The target was a bacterial Cna B-type domain-containing protein, and the sequence used may be just one domain of it. The site was a set of its beta strands and their adjoining loops.

Target sequence: MEGKKTWNDKDNQDGKRPAEITINLLKNGTKINSVKVKEADGWKWKFEGLDKYENGKEITYSITEEQVDGYSVEINGYDVKNSYTPGKTSVQVTKVWEDKNDQDGVRPNSVTIKLLADGKETGKTLTLTKADNWTGTFTDLDEYKEGKKIVYTVEEVKVKDYETVITGDQEKGFTITNIRIKPWTPMIPPTRNIKVTKDWKLLTAEKPVDKIEVELYKD

Starting binder, a 63-residue minibinder: MRFRLVIDFKEGGIAISRLYREDRLIFKRLRRNAYDVEIEVDDDDRLIIRFDGQEPIIIDLNN

In silico complex, binder last:
Amino acid sequence: MEGKKTWNDKDNQDGKRPAEITINLLKNGTKINSVKVKEADGWKWKFEGLDKYENGKEITYSITEEQVDGYSVEINGYDVKNSYTPGKTSVQVTKVWEDKNDQDGVRPNSVTIKLLADGKETGKTLTLTKADNWTGTFTDLDEYKEGKKIVYTVEEVKVKDYETVITGDQEKGFTITNIRIKPWTPMIPPTRNIKVTKDWKLLTAEKPVDKIEVELYKD
Amino acid sequence: MRFRLVIDFKEGGIAISRLYREDRLIFKRLRRNAYDVEIEVDDDDRLIIRFDGQEPIIIDLNN
Repeated sequence: MEGKKTWNDKDNQDGKRPAEITINLLKNGTKINSVKVKEADGWKWKFEGLDKYENGKEITYSITEEQVDGYSVEINGYDVKNSYTPGKTSVQVTKVWEDKNDQDGVRPNSVTIKLLADGKETGKTLTLTKADNWTGTFTDLDEYKEGKKIVYTVEEVKVKDYETVITGDQEKGFTITNIRIKPWTPMIPPTRNIKVTKDWKLLTAEKPVDKIEVELYKD
Repeated sequence: MRFRLVIDFKEGGIAISRLYREDRLIFKRLRRNAYDVEIEVDDDDRLIIRFDGQEPIIIDLNN
């Protein structure tokens, strides 16, 4: 009697596959043997020397698998398949405007939010509008890739004449704040102190009223 | 190695800090209630930007 183990877990995407399993051999419903099976064994096992008859009656053999946490089991003859549905997650986003209630009348009717996975664009986007209360959720996202938890972040497609600040994370939800920054504003210059120590050299440009520009270099 | 720090002060006490390494933007941060600034490069080659006694922005220039 021979059997093999197969895994339906998207190549261990979530990293939940155990290092070994236990297969029990039953004789007429009674456990008579067991074997531990590993990847090094090719996920295969064999039970040899099994009697065909006892007391003139044909013996019925079957197998069970000790519980593999998180996996369902399907047994077909002496072959075992464990299935695991990878976990799903979501990313909540909230749009906030700091533009004095659209005082200047330039707030767009919608914004586009991009989802990134481990710093790379996923191609998934959300459009946020006033009708959605400037909120949205990226749903049905994988939690893991190659056994490692995916780090999700967001970006917003640039909105003209706004500066964007993104705060929060997947656990708390991301807040995307667009701040109305007028192209020009008469201002009293801020007080500034500049100190450069050690081997760094400091070069300053002209002092526009609203800007500090400092060049730093080291030979 | 050359860095360029640009701080734009905007209406309402908003300051936007941008740091360029060899003309590539490597850091951007917005701060509020930002009227006064101290800028320092310390002995450990860290760029330290402090607005009005707020928590400093610290950037390791060796990275």

The binder's first strand paired with the target strand running from K211 to K218, and its fourth with the one around N193 and K195. Each variant was compared with the incumbent, the best design up to that point. All structures and binding changes here came from computation, with nothing measured in the lab.

The first edit was V41->Q, in the binder's fourth strand. The valine made backbone hydrogen bonds with the target's K195 and T197 and rested against W200 and L216. The variant was predicted to bind about as well as the incumbent and was not kept. Its placement was too uncertain to say what glutamine touched.

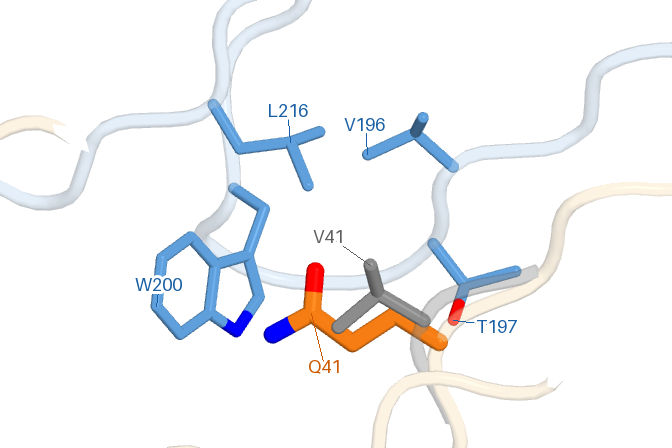
V41->Q, laid onto the earlier design's pose near target V196, T197, W200 and L216, with the old side chain gray, the new one orange and target residues blue. Only one of the repeated predictions is pictured each time, with dashes for its possible hydrogen bonds; the text follows the consensus of the predictions, so the two can differ.

I39->Y and V41->H were tried together. Two positions from V41, the binder's I39 paired with target N193 and K195 and leaned on I194. The calculation had no real preference, so the incumbent stayed. Again the model could not place the binder reliably, which makes the tie weak evidence that larger rings fit here.

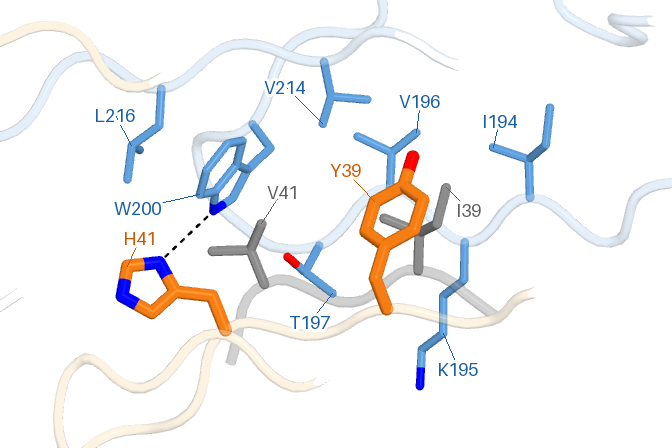
I39->Y and V41->H among target I194, V196, W200, V214 and L216.

Another pair was R32->K and D45->E. Binder loop residue R32 formed a salt bridge with target E98, while D45, in the fifth strand, hydrogen-bonded to W200 and formed a salt bridge with K218. The pair was predicted to be harmless but was not adopted. Both salt bridges survived, although the hydrogen bond to W200 went, so preserving the charges may have been enough.

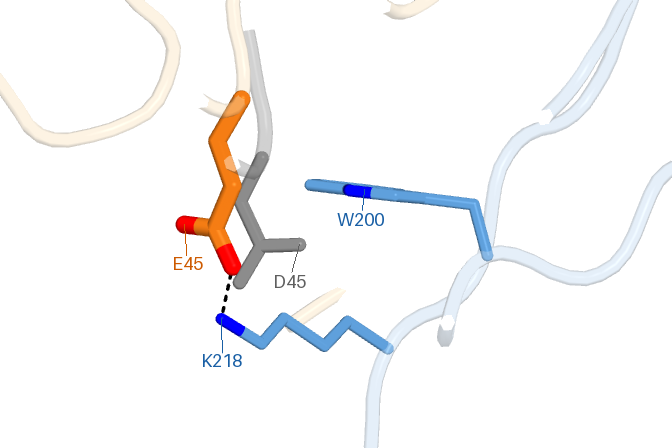
D45->E beside target W200 and K218.

Y35->I changed a binder loop residue that only grazed target P190 and T191. The modelled interaction was essentially unchanged, and tyrosine stayed. Isoleucine brushed the same residues, so there was probably little to gain or lose.

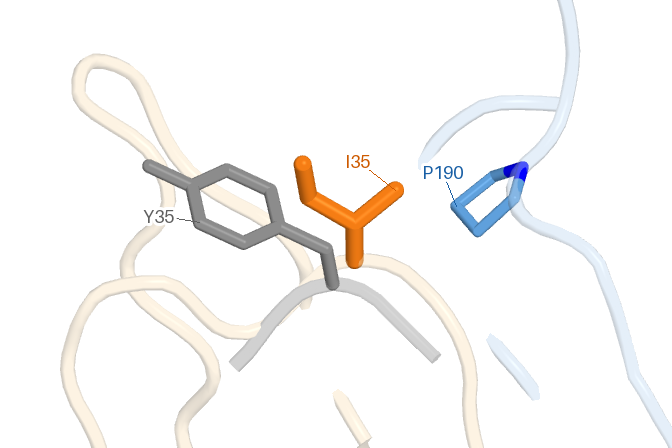
Y35->I near target P190.

K10->Y sat at the end of the binder's first strand, where lysine lay against target I181. This variant outperformed the incumbent by a wide margin in silico and replaced it. Tyrosine touched both I181 and K182, and the neighboring binder E11 gained a backbone hydrogen bond with K182. A broad ring probably suited this loop better than a flexible, positive side chain close to another lysine.

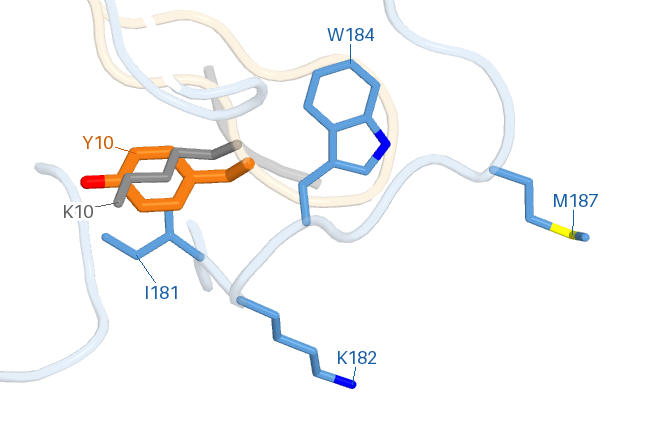
K10->Y with target I181, K182, W184 and M187.

D8->N removed a charge from the binder's first strand, at a residue only marginally in contact with target D210 and K211. It was predicted to impair binding and was dropped. Asparagine made the same faint contacts, which left the loss unexplained.

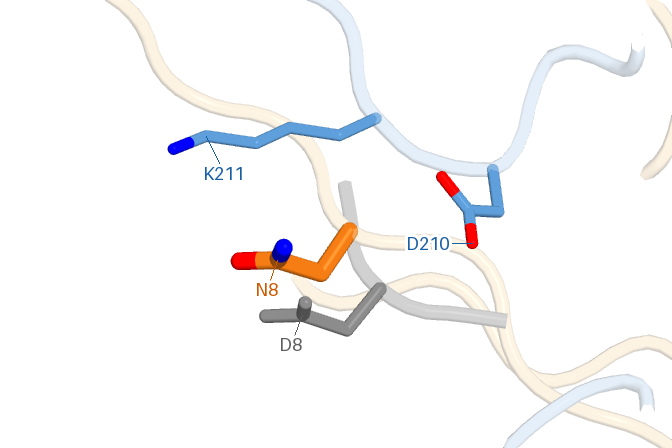
D8->N near target D210 and K211.

Y10->F took the hydroxyl off the binder tyrosine that lay against target I181 and K182. Predicted binding held steady, and the incumbent remained. Phenylalanine kept both contacts, suggesting that the ring had supplied the earlier gain.

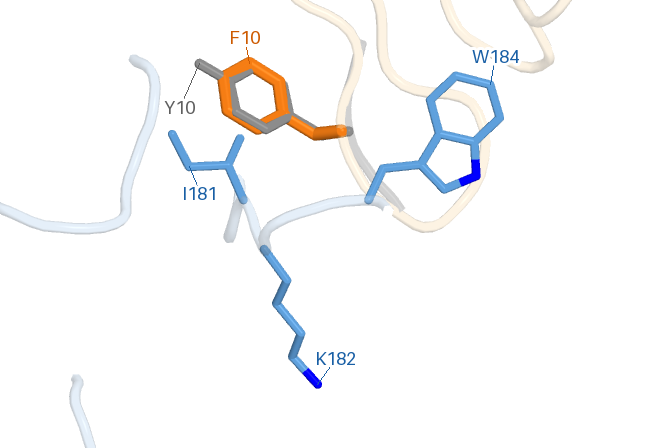
Y10->F with target I181, K182 and W184.

E11->R reversed the charge of the binder loop residue that touched target K182 and bonded to its backbone. The calculation disfavored it. Arginine kept the backbone bond but brought a positive charge close to the lysine, so repulsion was the likely cost.

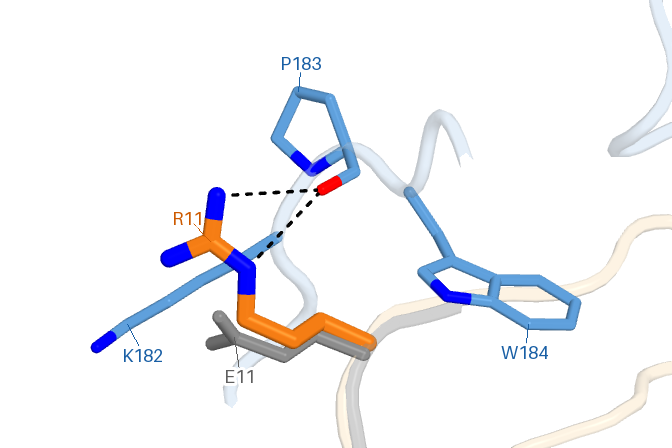
E11->R beside target K182, P183 and W184.

K28->E was another reversal, this time at a third-strand lysine that formed a salt bridge with target E163. The modelled interaction got much weaker. Glutamate merely skimmed V165 and I166, and the binder's Y10 and E11 lost their hold on I181 and K182, shifting toward I179 and K100. Replacing an attraction with like charges seems to have unsettled this whole side of the interface.

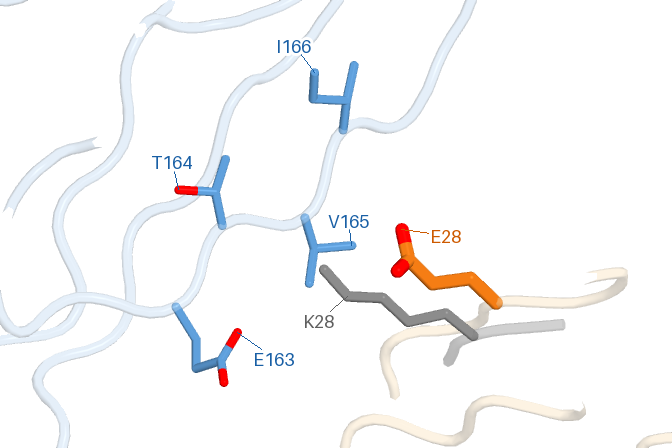
K28->E with target E163, T164, V165 and I166.

V41->E returned to the fourth-strand valine, which in this incumbent paired with target K195 and T197 and nestled among V196, W200 and L216. The variant underperformed in silico. Glutamate found a salt bridge with K218, but it sat near the negative D199 and gave up the valine's backbone pairing and nonpolar contacts. The new bridge apparently could not repay those costs.

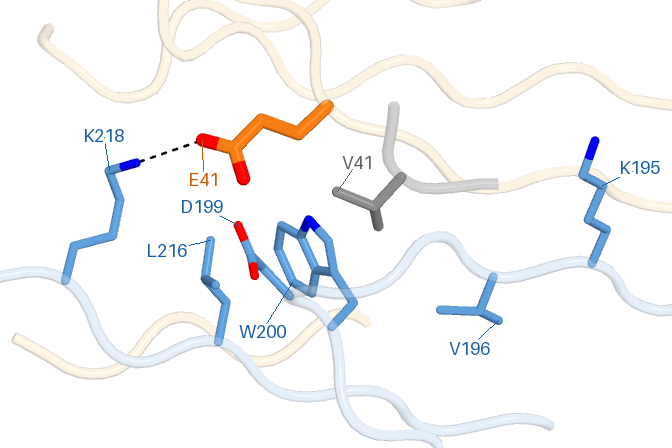
V41->E among target K195, V196, D199, W200, L216 and K218.

K28->D and D45->A together changed the binder's salt-bridge partners for target E163 and K218. The combination was predicted to be harmful and was discarded. Aspartate made no lasting contact, and alanine still touched W200 but lost the hydrogen bond to it along with the bridge. Either edit could have been responsible, though the result agreed with the earlier reversal at K28.

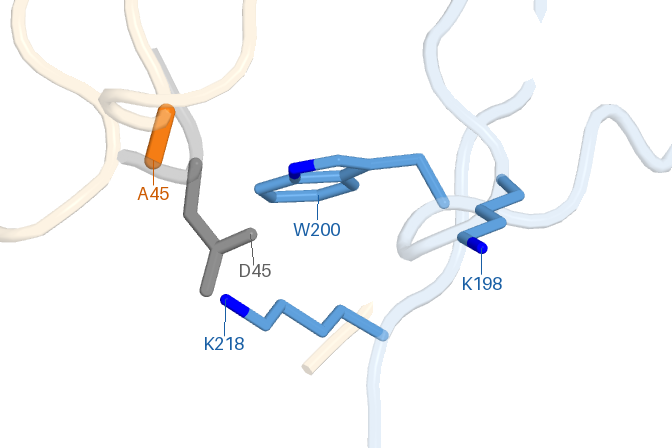
D45->A with target K198, W200 and K218.

I16->V and L25->F came as a pair. In the binder's second strand, I16 lay against target E163, while L25, in the third, had no consistent contact with the target. The pair was predicted to improve binding, and this variant became the incumbent. Valine still touched E163, phenylalanine stayed off the target, and binder Y10 gained a hydrogen bond to E163. The smaller valine may have made room for that bond, but neither edit was tested alone.

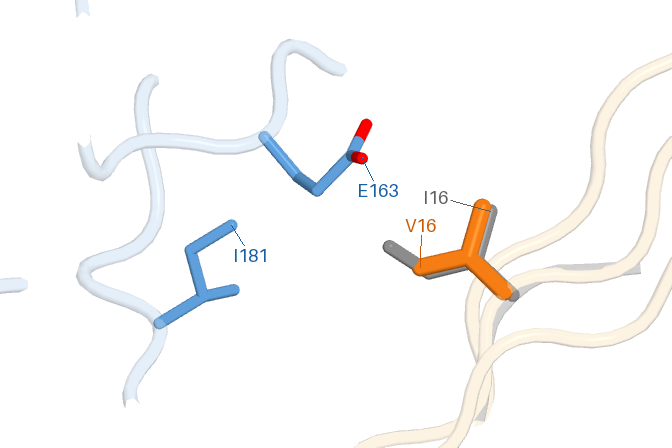
I16->V near target E163 and I181.

I7->V and Y10->E both altered the binder's first strand. I7 paired with the backbone of target I212, and Y10 now touched E163 as well as I181 and K182. The variant was strongly disfavored by the calculation and yielded no trustworthy placement. Losing the ring and putting an acid near E163 is a plausible cause, although a contribution from I7->V cannot be excluded.

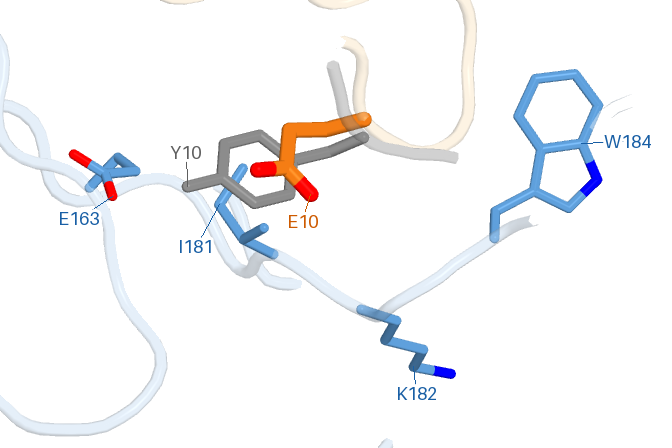
Y10->E with target E163, I181, K182 and W184.

V37->S changed a fourth-strand residue that made backbone hydrogen bonds with target T191 and N193 and leaned on R192. The edit was predicted to be helpful and was carried forward. Serine kept the backbone bonds and shed the R192 contact. A small polar group may be more comfortable beside these polar residues, but the contacts alone did not explain the gain.

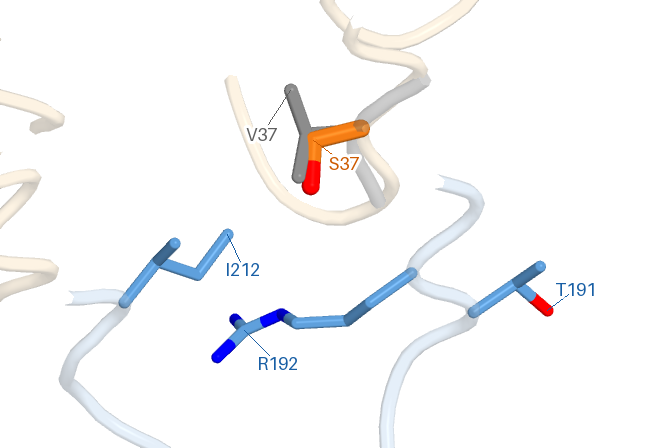
V37->S near target T191, R192 and I212.

V16->H put a ring where the binder's valine rested against target E163. Predicted binding fell sharply, and valine was retained. The pose was too doubtful for contacts to be read. Since isoleucine and valine had both fitted, histidine may have been too wide or too polar for the space beside E163.

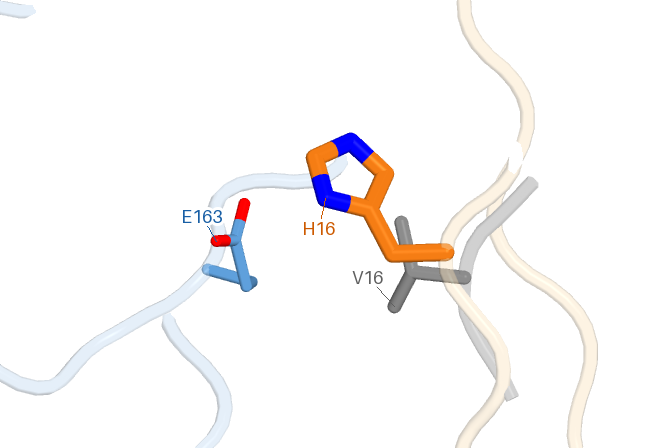
V16->H beside target E163.

K28->F was combined with D45->N. Binder K28 now had a hydrogen bond to the backbone of target T164 as well as its E163 salt bridge, and D45 still engaged W200 and K218. This variant underperformed severely in silico. Phenylalanine settled against V165 and I179, while asparagine hydrogen-bonded to W200 and K218, so both salt bridges were gone. The blame cannot be divided, but nonpolar contact evidently did not make up for the losses.

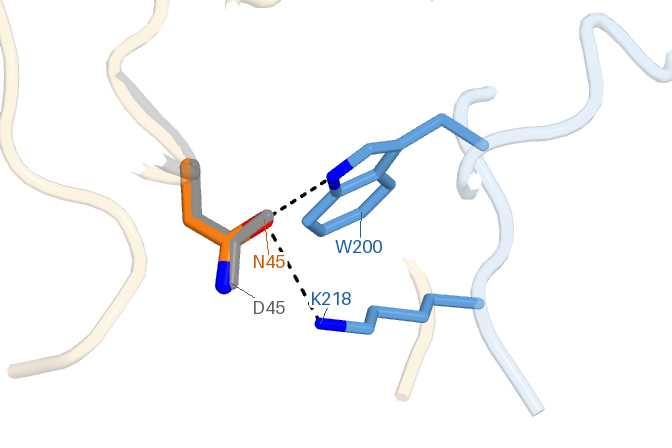
D45->N with target W200 and K218, the old binder laid onto the new pose.

D8->N and R32->K were revisited together, with binder D8 still at the fringe of target D210 and K211 and R32 bridging to E98. The calculation found them about neutral, so the incumbent stood. Lysine kept the salt bridge and asparagine remained peripheral. The earlier penalty for D8->N may therefore have depended on the surrounding sequence.

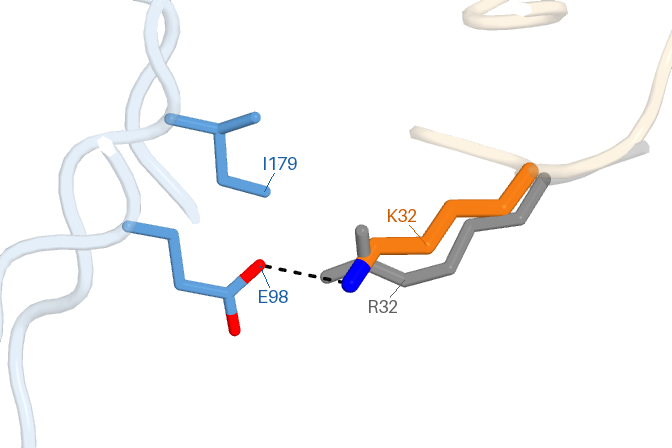
R32->K with target E98 and I179.

The best design overall carried K10->Y, I16->V, L25->F and V37->S. It far outperformed the starting binder in silico, and its interface was modelled with confidence.

Final sequence: MRFRLVIDFYEGGIAVSRLYREDRFIFKRLRRNAYDSEIEVDDDDRLIIRFDGQEPIIIDLNN

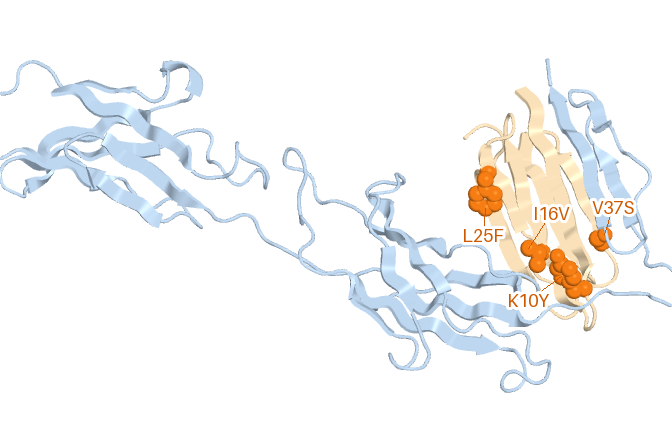
The final complex, with the target pale blue, the binder pale orange and side chains that differ from the start as orange spheres.

Against this target, the predictions favor a binder that pairs its first and fourth strands with the target's backbone and puts nonpolar side chains along those seams. In the final model, binder F3, V41 and L61 gathered at target W200, and I7, F9 and I39 met I212. The clearest predicted gain came from an aromatic ring at binder position 10, against target I181 and K182.

Around target E163, the calculation favored lysine at binder position 28 and a compact aliphatic residue at 16, with valine tested only alongside F25. Serine was preferred to valine at 37. A positive residue at 32 and an acid at 45 preserved the bridges to target E98 and K218, though neither position was tested alone.

The changes to avoid, by these predictions, are a positive charge at binder position 11, histidine at 16, glutamate at 41 and the loss of lysine at 28. Glutamate at 10 is suspect too, although it was only tried with a second edit.